Engineer: The target is the WYL domain-containing protein from Thermicanus: MRVLLRKALSQQRPIEVIYLDEKGLLTQRVIQVYHFDETHLFGYCFLRREPRTFRLDRILAMTETGKKRSKKIPV

The starting antibody Fv, numbered sequentially along each chain, is: VH: QVQLVQSGAEVKKPGSSVKVSCKASGYTFTGLVIHWVRQAPGQGLEWMGWIVINTGTTQYNEKFKGRVTITADKSTSTAYMELSSLRSEDTAVYYCARFGGLTFYWGQGTTVTVSS VL: DIQMTQSPSSLSASVGDRVTITCKASQNIDDVLAWYQQKPGKAPKSLISSASTLQSGVPSRFSGSGSGTDFTLTISSLQPEDFATYFCQQLLTGSTTFGQGTKVEIK

Predicted starting complex, target first:
Amino acid sequence: MRVLLRKALSQQRPIEVIYLDEKGLLTQRVIQVYHFDETHLFGYCFLRREPRTFRLDRILAMTETGKKRSKKIPV
Amino acid sequence: QVQLVQSGAEVKKPGSSVKVSCKASGYTFTGLVIHWVRQAPGQGLEWMGWIVINTGTTQYNEKFKGRVTITADKSTSTAYMELSSLRSEDTAVYYCARFGGLTFYWGQGTTVTVSS
Amino acid sequence: DIQMTQSPSSLSASVGDRVTITCKASQNIDDVLAWYQQKPGKAPKSLISSASTLQSGVPSRFSGSGSGTDFTLTISSLQPEDFATYFCQQLLTGSTTFGQGTKVEIK
Repeated sequence: MRVLLRKALSQQRPIEVIYLDEKGLLTQRVIQVYHFDETHLFGYCFLRREPRTFRLDRILAMTETGKKRSKKIPV
Repeated sequence: QVQLVQSGAEVKKPGSSVKVSCKASGYTFTGLVIHWVRQAPGQGLEWMGWIVINTGTTQYNEKFKGRVTITADKSTSTAYMELSSLRSEDTAVYYCARFGGLTFYWGQGTTVTVSS
Repeated sequence: DIQMTQSPSSLSASVGDRVTITCKASQNIDDVLAWYQQKPGKAPKSLISSASTLQSGVPSRFSGSGSGTDFTLTISSLQPEDFATYFCQQLLTGSTTFGQGTKVEIK
């Protein structure tokens, strides 16, 4: 996770995550990373269209998008 | 550990502009986000905006209606906050702060006095 | 935007007293809340992050609790050096906001 976050930050590329919110709902999010530490990341959330803080322990999956965030996810 | 050092105190006339600097020293791979917060005499803390040093990405408090401009020089890890069309109510201590560990680490503050 | 409301706005207490300061968010901010101490003429000092995580070098008489909308800062045994103003802050959103402050005076 930290290696991928450092790579995303240095390359200025969004990541795609599966995030468990406070109400226990799973959501898929694309995030442009601005900052991270041991427990949290701060970035622009394309789902919410705003900068937000995310708990790392609520990220269930993380991948590099490499390209885009506004396109429909292929089936 | 990142440390923040701000530029010195300023005395300005109404209608002028002020530009305060905030130099971050130390090393980080985790991204450097600098916030600006002001505090008028006897008042609370008022968030003004933030910048990502390496990309120049910003968000502003809409209260300032374009009077605030936050910039950065990534080669020196320095953020700048410029406030234009100064009024007497802009007299305050202006702080920069680094975001990290879900808290702020504050610079020493820069006193800006706006008087005729 | 998320509003942060502290209470009380001021209090007076004696050395050794237990002091409790509360902070209420206008909407759920999870645990993304910080507490600061500010002495006259000085920058704020971080006391607590993530609602309850004590910052390095902060005395153990300070503690924080809460999540969601209701948060508490507690000083278990007030000391003379704890005379200060205390602020809470939500950091969930990029448009971060502060409580109005609580001034603690020593009798």

Analyst: All structures and binding effects here are computed, not measured.

Engineer: What's the verdict on VL L92P+G94A?

Analyst: Very unfavourable, with much weaker predicted binding. In the starting design, these CDR-L3 residues form backbone hydrogen bonds with the target's T53 and P51, and L92 rests against its R52. The variant has no reliable pose. Proline restricts the backbone and alanine lacks glycine's freedom, so either might disrupt this pairing with the target's strand.

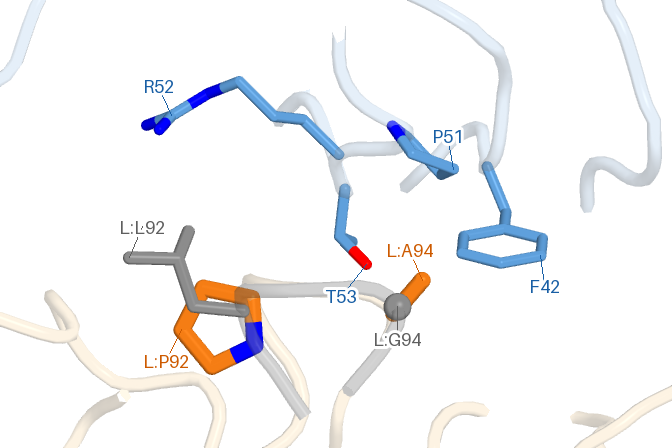
VL L92P+G94A near target F42, P51, R52 and T53, with old side chains gray, new ones orange and target residues blue. Here and below, any dashes link polar atoms that lie close in one sampled model; some don't hold up in repeat predictions, and the text doesn't count them.

Engineer: Which direction does binding move with VH F29M+G100D?

Analyst: Sharply downward, in the prediction. F29 in CDR-H1 lies against the target's R6, while G100 in CDR-H3 grazes its H35 and D37. No dependable pose emerges, so I can't separate losing the aromatic ring from replacing the glycine.

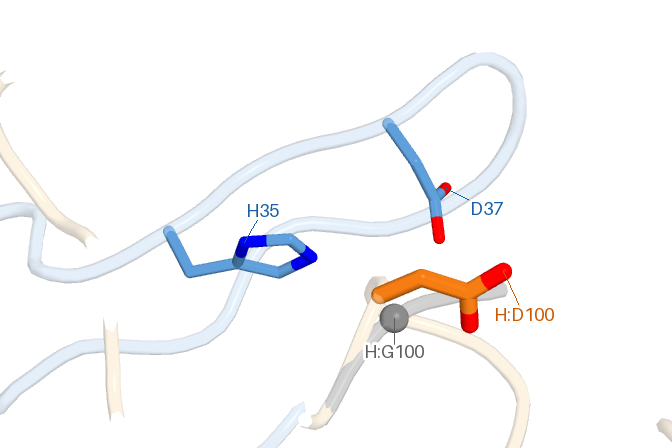
VH G100D near target H35 and D37, with the variant overlaid on the earlier pose.

Engineer: Is VH T30D + VL L92Q likely to strengthen binding?

Analyst: No, probably neutral. VH D30 still touches the target's F36 and hydrogen-bonds to H35, though the backbone bond to F36 goes. VL Q92 keeps leucine's contacts with target R52 and T53, suggesting that leucine isn't essential there. The starting design remains the current lead.

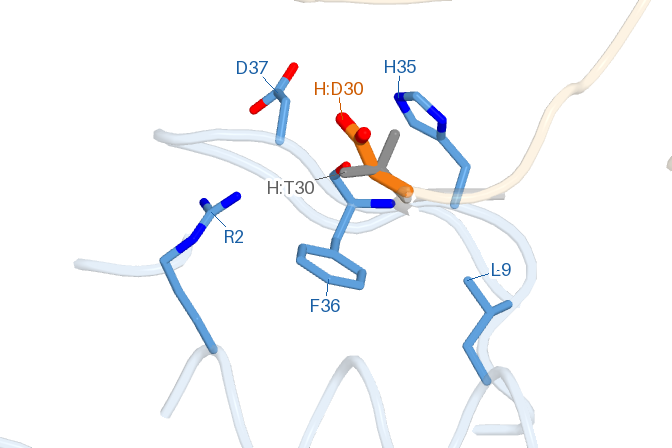
VH T30D with target R2, L9, H35, F36 and D37.

Engineer: What does VH Q59I + VL N28H do to the strength of the complex?

Analyst: It's predicted to weaken it. VH I59 in CDR-H2 packs against the target's P51, and VL H28 in CDR-L1 against its E22, where the original residues hardly reach. Those added contacts don't explain the decline.

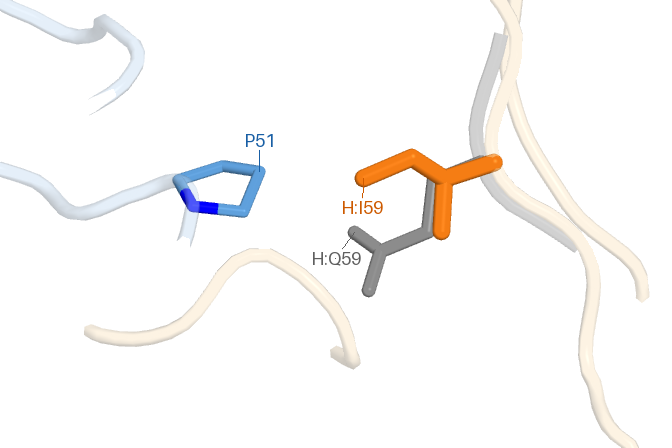
VH Q59I beside target P51.

Engineer: Would you keep the VH W50F + VL L92Q variant or drop it?

Analyst: Either way; predicted binding hardly shifts. The smaller ring at VH 50 still covers the target's Y34, F42 and P51, and VL Q92 again preserves its contacts. Elsewhere, VL D31 loses its salt bridge to target R55. Neither substitution is carried forward.

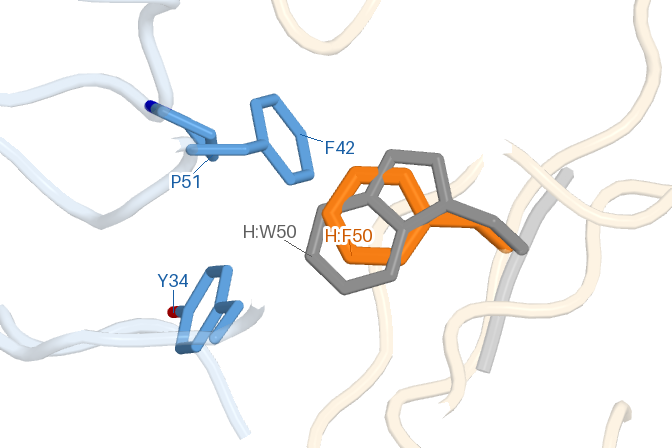
VH W50F against target Y34, F42 and P51.

Engineer: Is VH G101S + VL V32F likely to hurt the interaction?

Analyst: No, it should actually help. VH S101 retains the backbone hydrogen bond to the target's D37. In CDR-L1, valine reaches only target T53, whereas phenylalanine spreads across T53, F54 and R55. VH T30 and F99 also gain hydrogen bonds to target F36 and H35. Broader coverage of the strand plausibly contributes, though the substitutions aren't separated. This becomes the current lead.

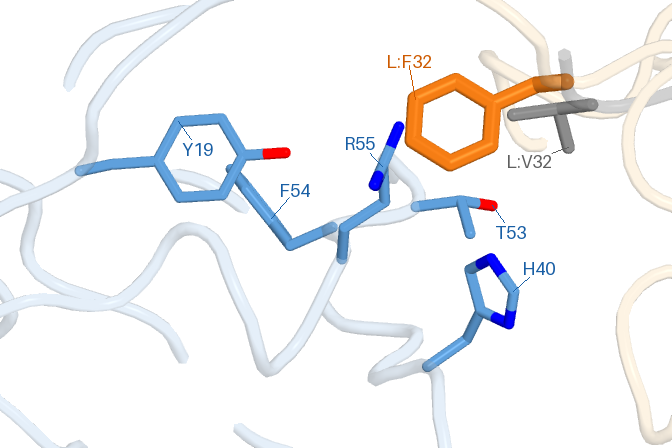
VL V32F among target Y19, H40, T53, F54 and R55.

Engineer: What's the verdict on VH F99V+G100E?

Analyst: Favourable: predicted binding improves. V99 keeps the backbone hydrogen bond to the target's H35 but gives up phenylalanine's contact with F42. E100 now presses against target D37, despite their like charges. The contacts don't readily explain the gain, but both substitutions join the current lead.

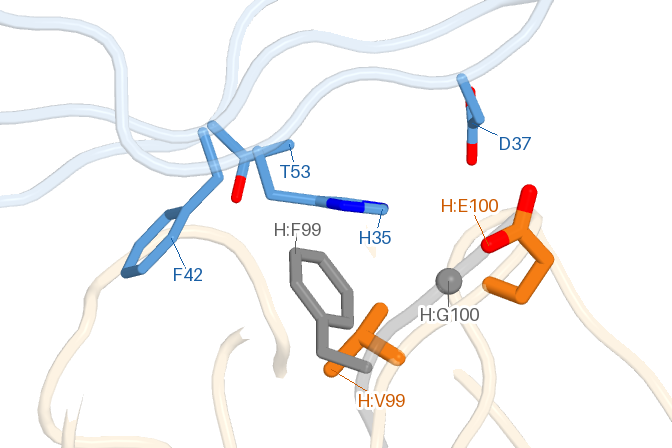
VH F99V+G100E with target H35, D37, F42 and T53.

Engineer: Which direction does binding move with VL L91W+T93S?

Analyst: Steeply downward, as modelled. In the current lead, L91 hydrogen-bonds through its backbone to the target's T53, and T93 just brushes E50 and P51. The variant finds no trustworthy pose. Tryptophan's bulk may distort CDR-L3, though serine could share the blame.

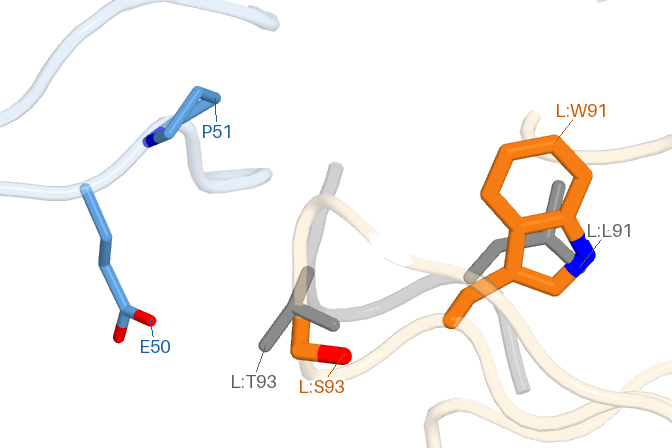
VL L91W+T93S near target E50 and P51, with the variant overlaid on the earlier pose.

Engineer: Is VH F29N + VL G94I likely to strengthen binding?

Analyst: No, it probably weakens it greatly. With no convincing pose, neither VH 29's contact with target R6 nor VL 94's backbone bond to target P51 can be confirmed. Both positions have now featured in two heavy losses, hinting that phenylalanine and glycine matter, although neither changes alone.

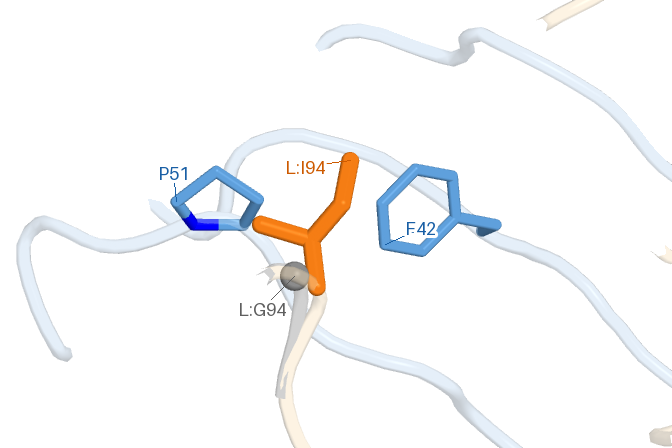
VL G94I near target F42 and P51, with the variant overlaid on the earlier pose.

Engineer: What does VL D30N+L91K do to the strength of the complex?

Analyst: It weakens it severely in the prediction, leaving the pose uncertain. D30 sits against the target's E22 and forms a salt bridge with its R58. Asparagine would remove both repulsion and salt bridge, while K91 would bring positive charge toward an arginine-rich strand. Either substitution could be responsible.

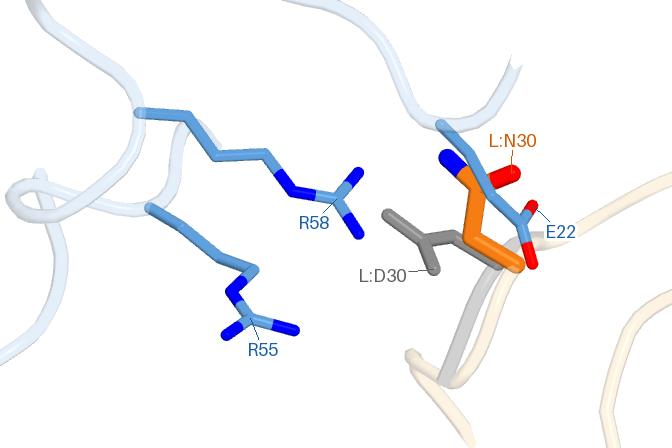
VL D30N near target E22, R55 and R58, with the variant overlaid on the earlier pose.

Engineer: Would you keep the VH T30I + VL L92E variant or drop it?

Analyst: Keep it; predicted binding improves. VH I30 trades threonine's contacts with the target's H35 and F36 for nonpolar packing against L9, on a helix. VL E92 keeps the backbone bond to target T53 and forms a salt bridge with R52, which neither leucine nor glutamine can offer. Both changes make chemical sense, and together they enter the current lead.

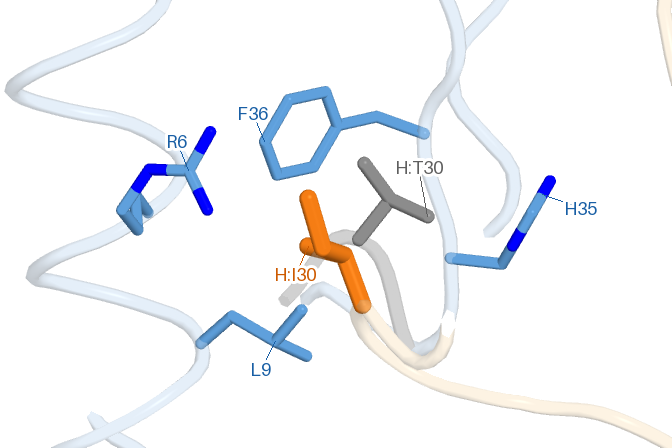
VH T30I with target R6, L9, H35 and F36.

Engineer: Is VH V99I + VL N28Y likely to hurt the interaction?

Analyst: Yes, it likely hurts it. VH I99 preserves the backbone bond to target H35. But VL N28 hydrogen-bonds to the target's E22 in the current lead, and tyrosine scarcely reaches it. As with histidine earlier, a ring may suit this spot less than a small amide.

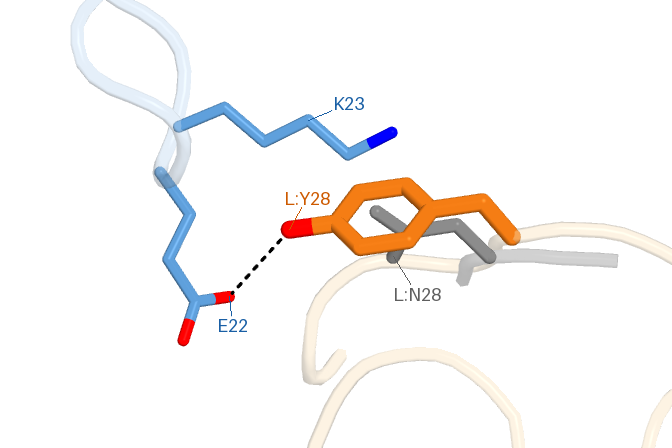
VL N28Y near target E22 and K23.

Engineer: What's the verdict on VH V33S + VL L91P?

Analyst: Strongly unfavourable, with much weaker computed binding and a different pose. VH V33 in CDR-H1 nestles against the target's Y34 and F42; serine instead hydrogen-bonds to its Q28. VL P91 loses the bond to target T53 and makes no lasting contact. Losing either anchor might let the antibody shift.

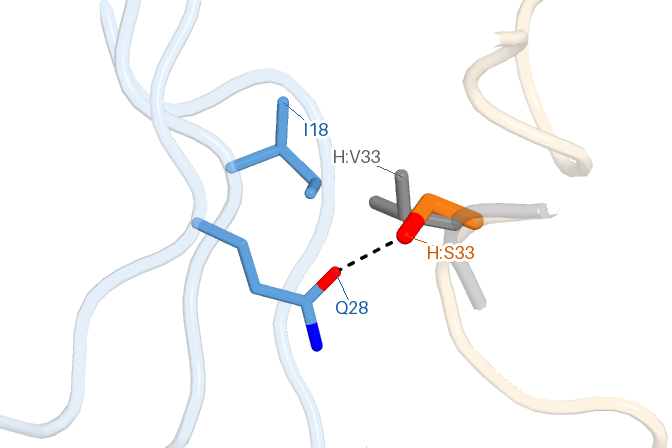
VH V33S near target I18 and Q28, with the old binder overlaid on the new pose.

Engineer: Which direction does binding move with VH T55V + VL F32M?

Analyst: Nowhere; the prediction stays about flat. VH V55 in CDR-H2 loses most of threonine's contact with the target's Q12. VL M32 covers target T53, F54 and R55 as phenylalanine does, suggesting that nonpolar reach matters more than aromaticity. The current lead stays.

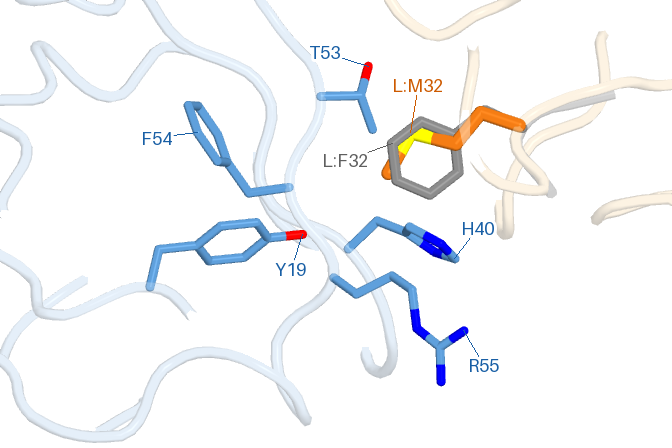
VL F32M among target Y19, H40, T53, F54 and R55.

Engineer: Is VH G31N + VL F32Y likely to strengthen binding?

Analyst: No, it probably weakens it a great deal. VH N31 keeps the backbone bond to target H35 and adds contact with L9. VL Y32 gains hydrogen bonds to target Y19 and the R55 backbone but leaves F54. Meanwhile, VH V33 loses target Y34 and VH V99 loses its H35 bond. The new contacts may come at the cost of the overall fit.

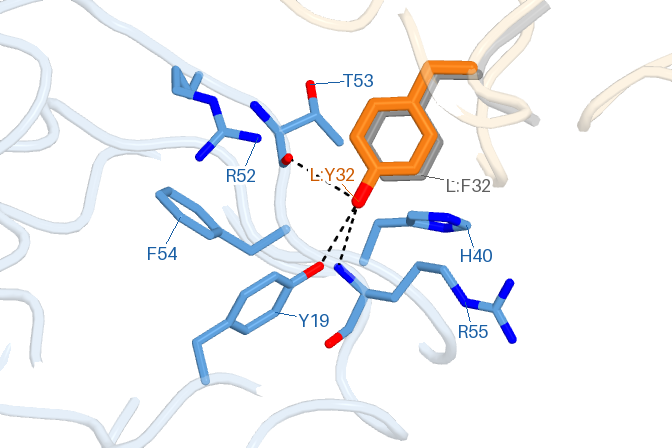
VL F32Y among target Y19, H40, R52, T53, F54 and R55.

Engineer: What does VH Q59I+E100S do to the strength of the complex?

Analyst: It's expected to weaken it greatly. Q59 packs against the target's P51 in the current lead, and isoleucine now only skims it. S100 removes the like-charge pairing with target D37, but also most of the contact. Glutamate's packing may outweigh its repulsion, although Q59I appears in an earlier loss too.

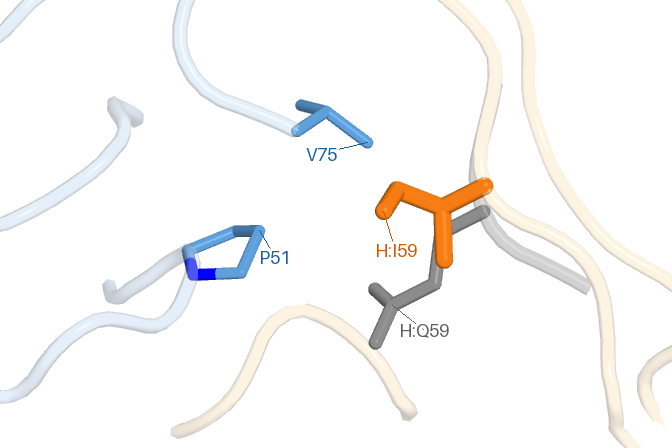
VH Q59I near target P51 and V75.

Engineer: Which design comes out best overall?

Analyst: The current lead, carrying VH T30I+F99V+G100E+G101S and VL V32F+L92E. It has a confident modelled interface and is predicted to bind far better than the start. Its sequence is: VH: QVQLVQSGAEVKKPGSSVKVSCKASGYTFIGLVIHWVRQAPGQGLEWMGWIVINTGTTQYNEKFKGRVTITADKSTSTAYMELSSLRSEDTAVYYCARVESLTFYWGQGTTVTVSS VL: DIQMTQSPSSLSASVGDRVTITCKASQNIDDFLAWYQQKPGKAPKSLISSASTLQSGVPSRFSGSGSGTDFTLTISSLQPEDFATYFCQQLETGSTTFGQGTKVEIK

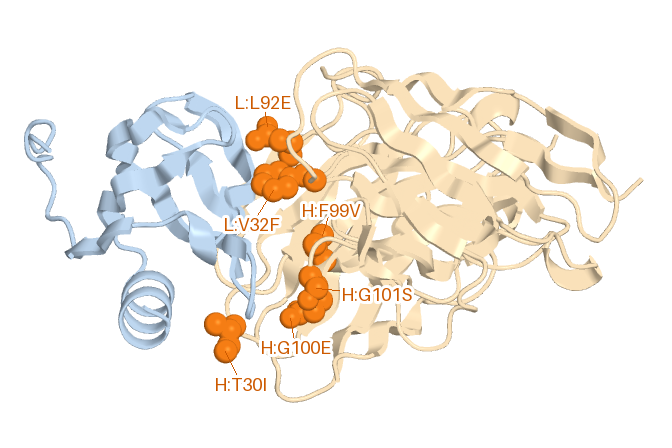
The whole final complex, with the target pale blue, the binder pale orange and side chains that differ from the start as orange spheres.

Engineer: What does this target want from a binder?

Analyst: The predictions favour backbone pairing at two sites: VL 91, 92 and 94 with target P51 and T53, and VH 31, 99 and 101 with target H35 and D37. They favour acids at VL 30, 31 and 92, facing target R58, R55 and R52. Nonpolar packing comes from phenylalanine or methionine at VL 32, isoleucine at VH 30 against target L9, and VH V33 and an aromatic VH 50 over target Y34 and F42. The best design also pairs VH V99 with E100.

Since substitutions come in pairs, individual credit is uncertain. Still, the predictions argue against proline in CDR-L3, rings at VL 28, tyrosine at VL 32, isoleucine at VH 59, and replacing VL L91, VL G94, VH F29 or VH G31.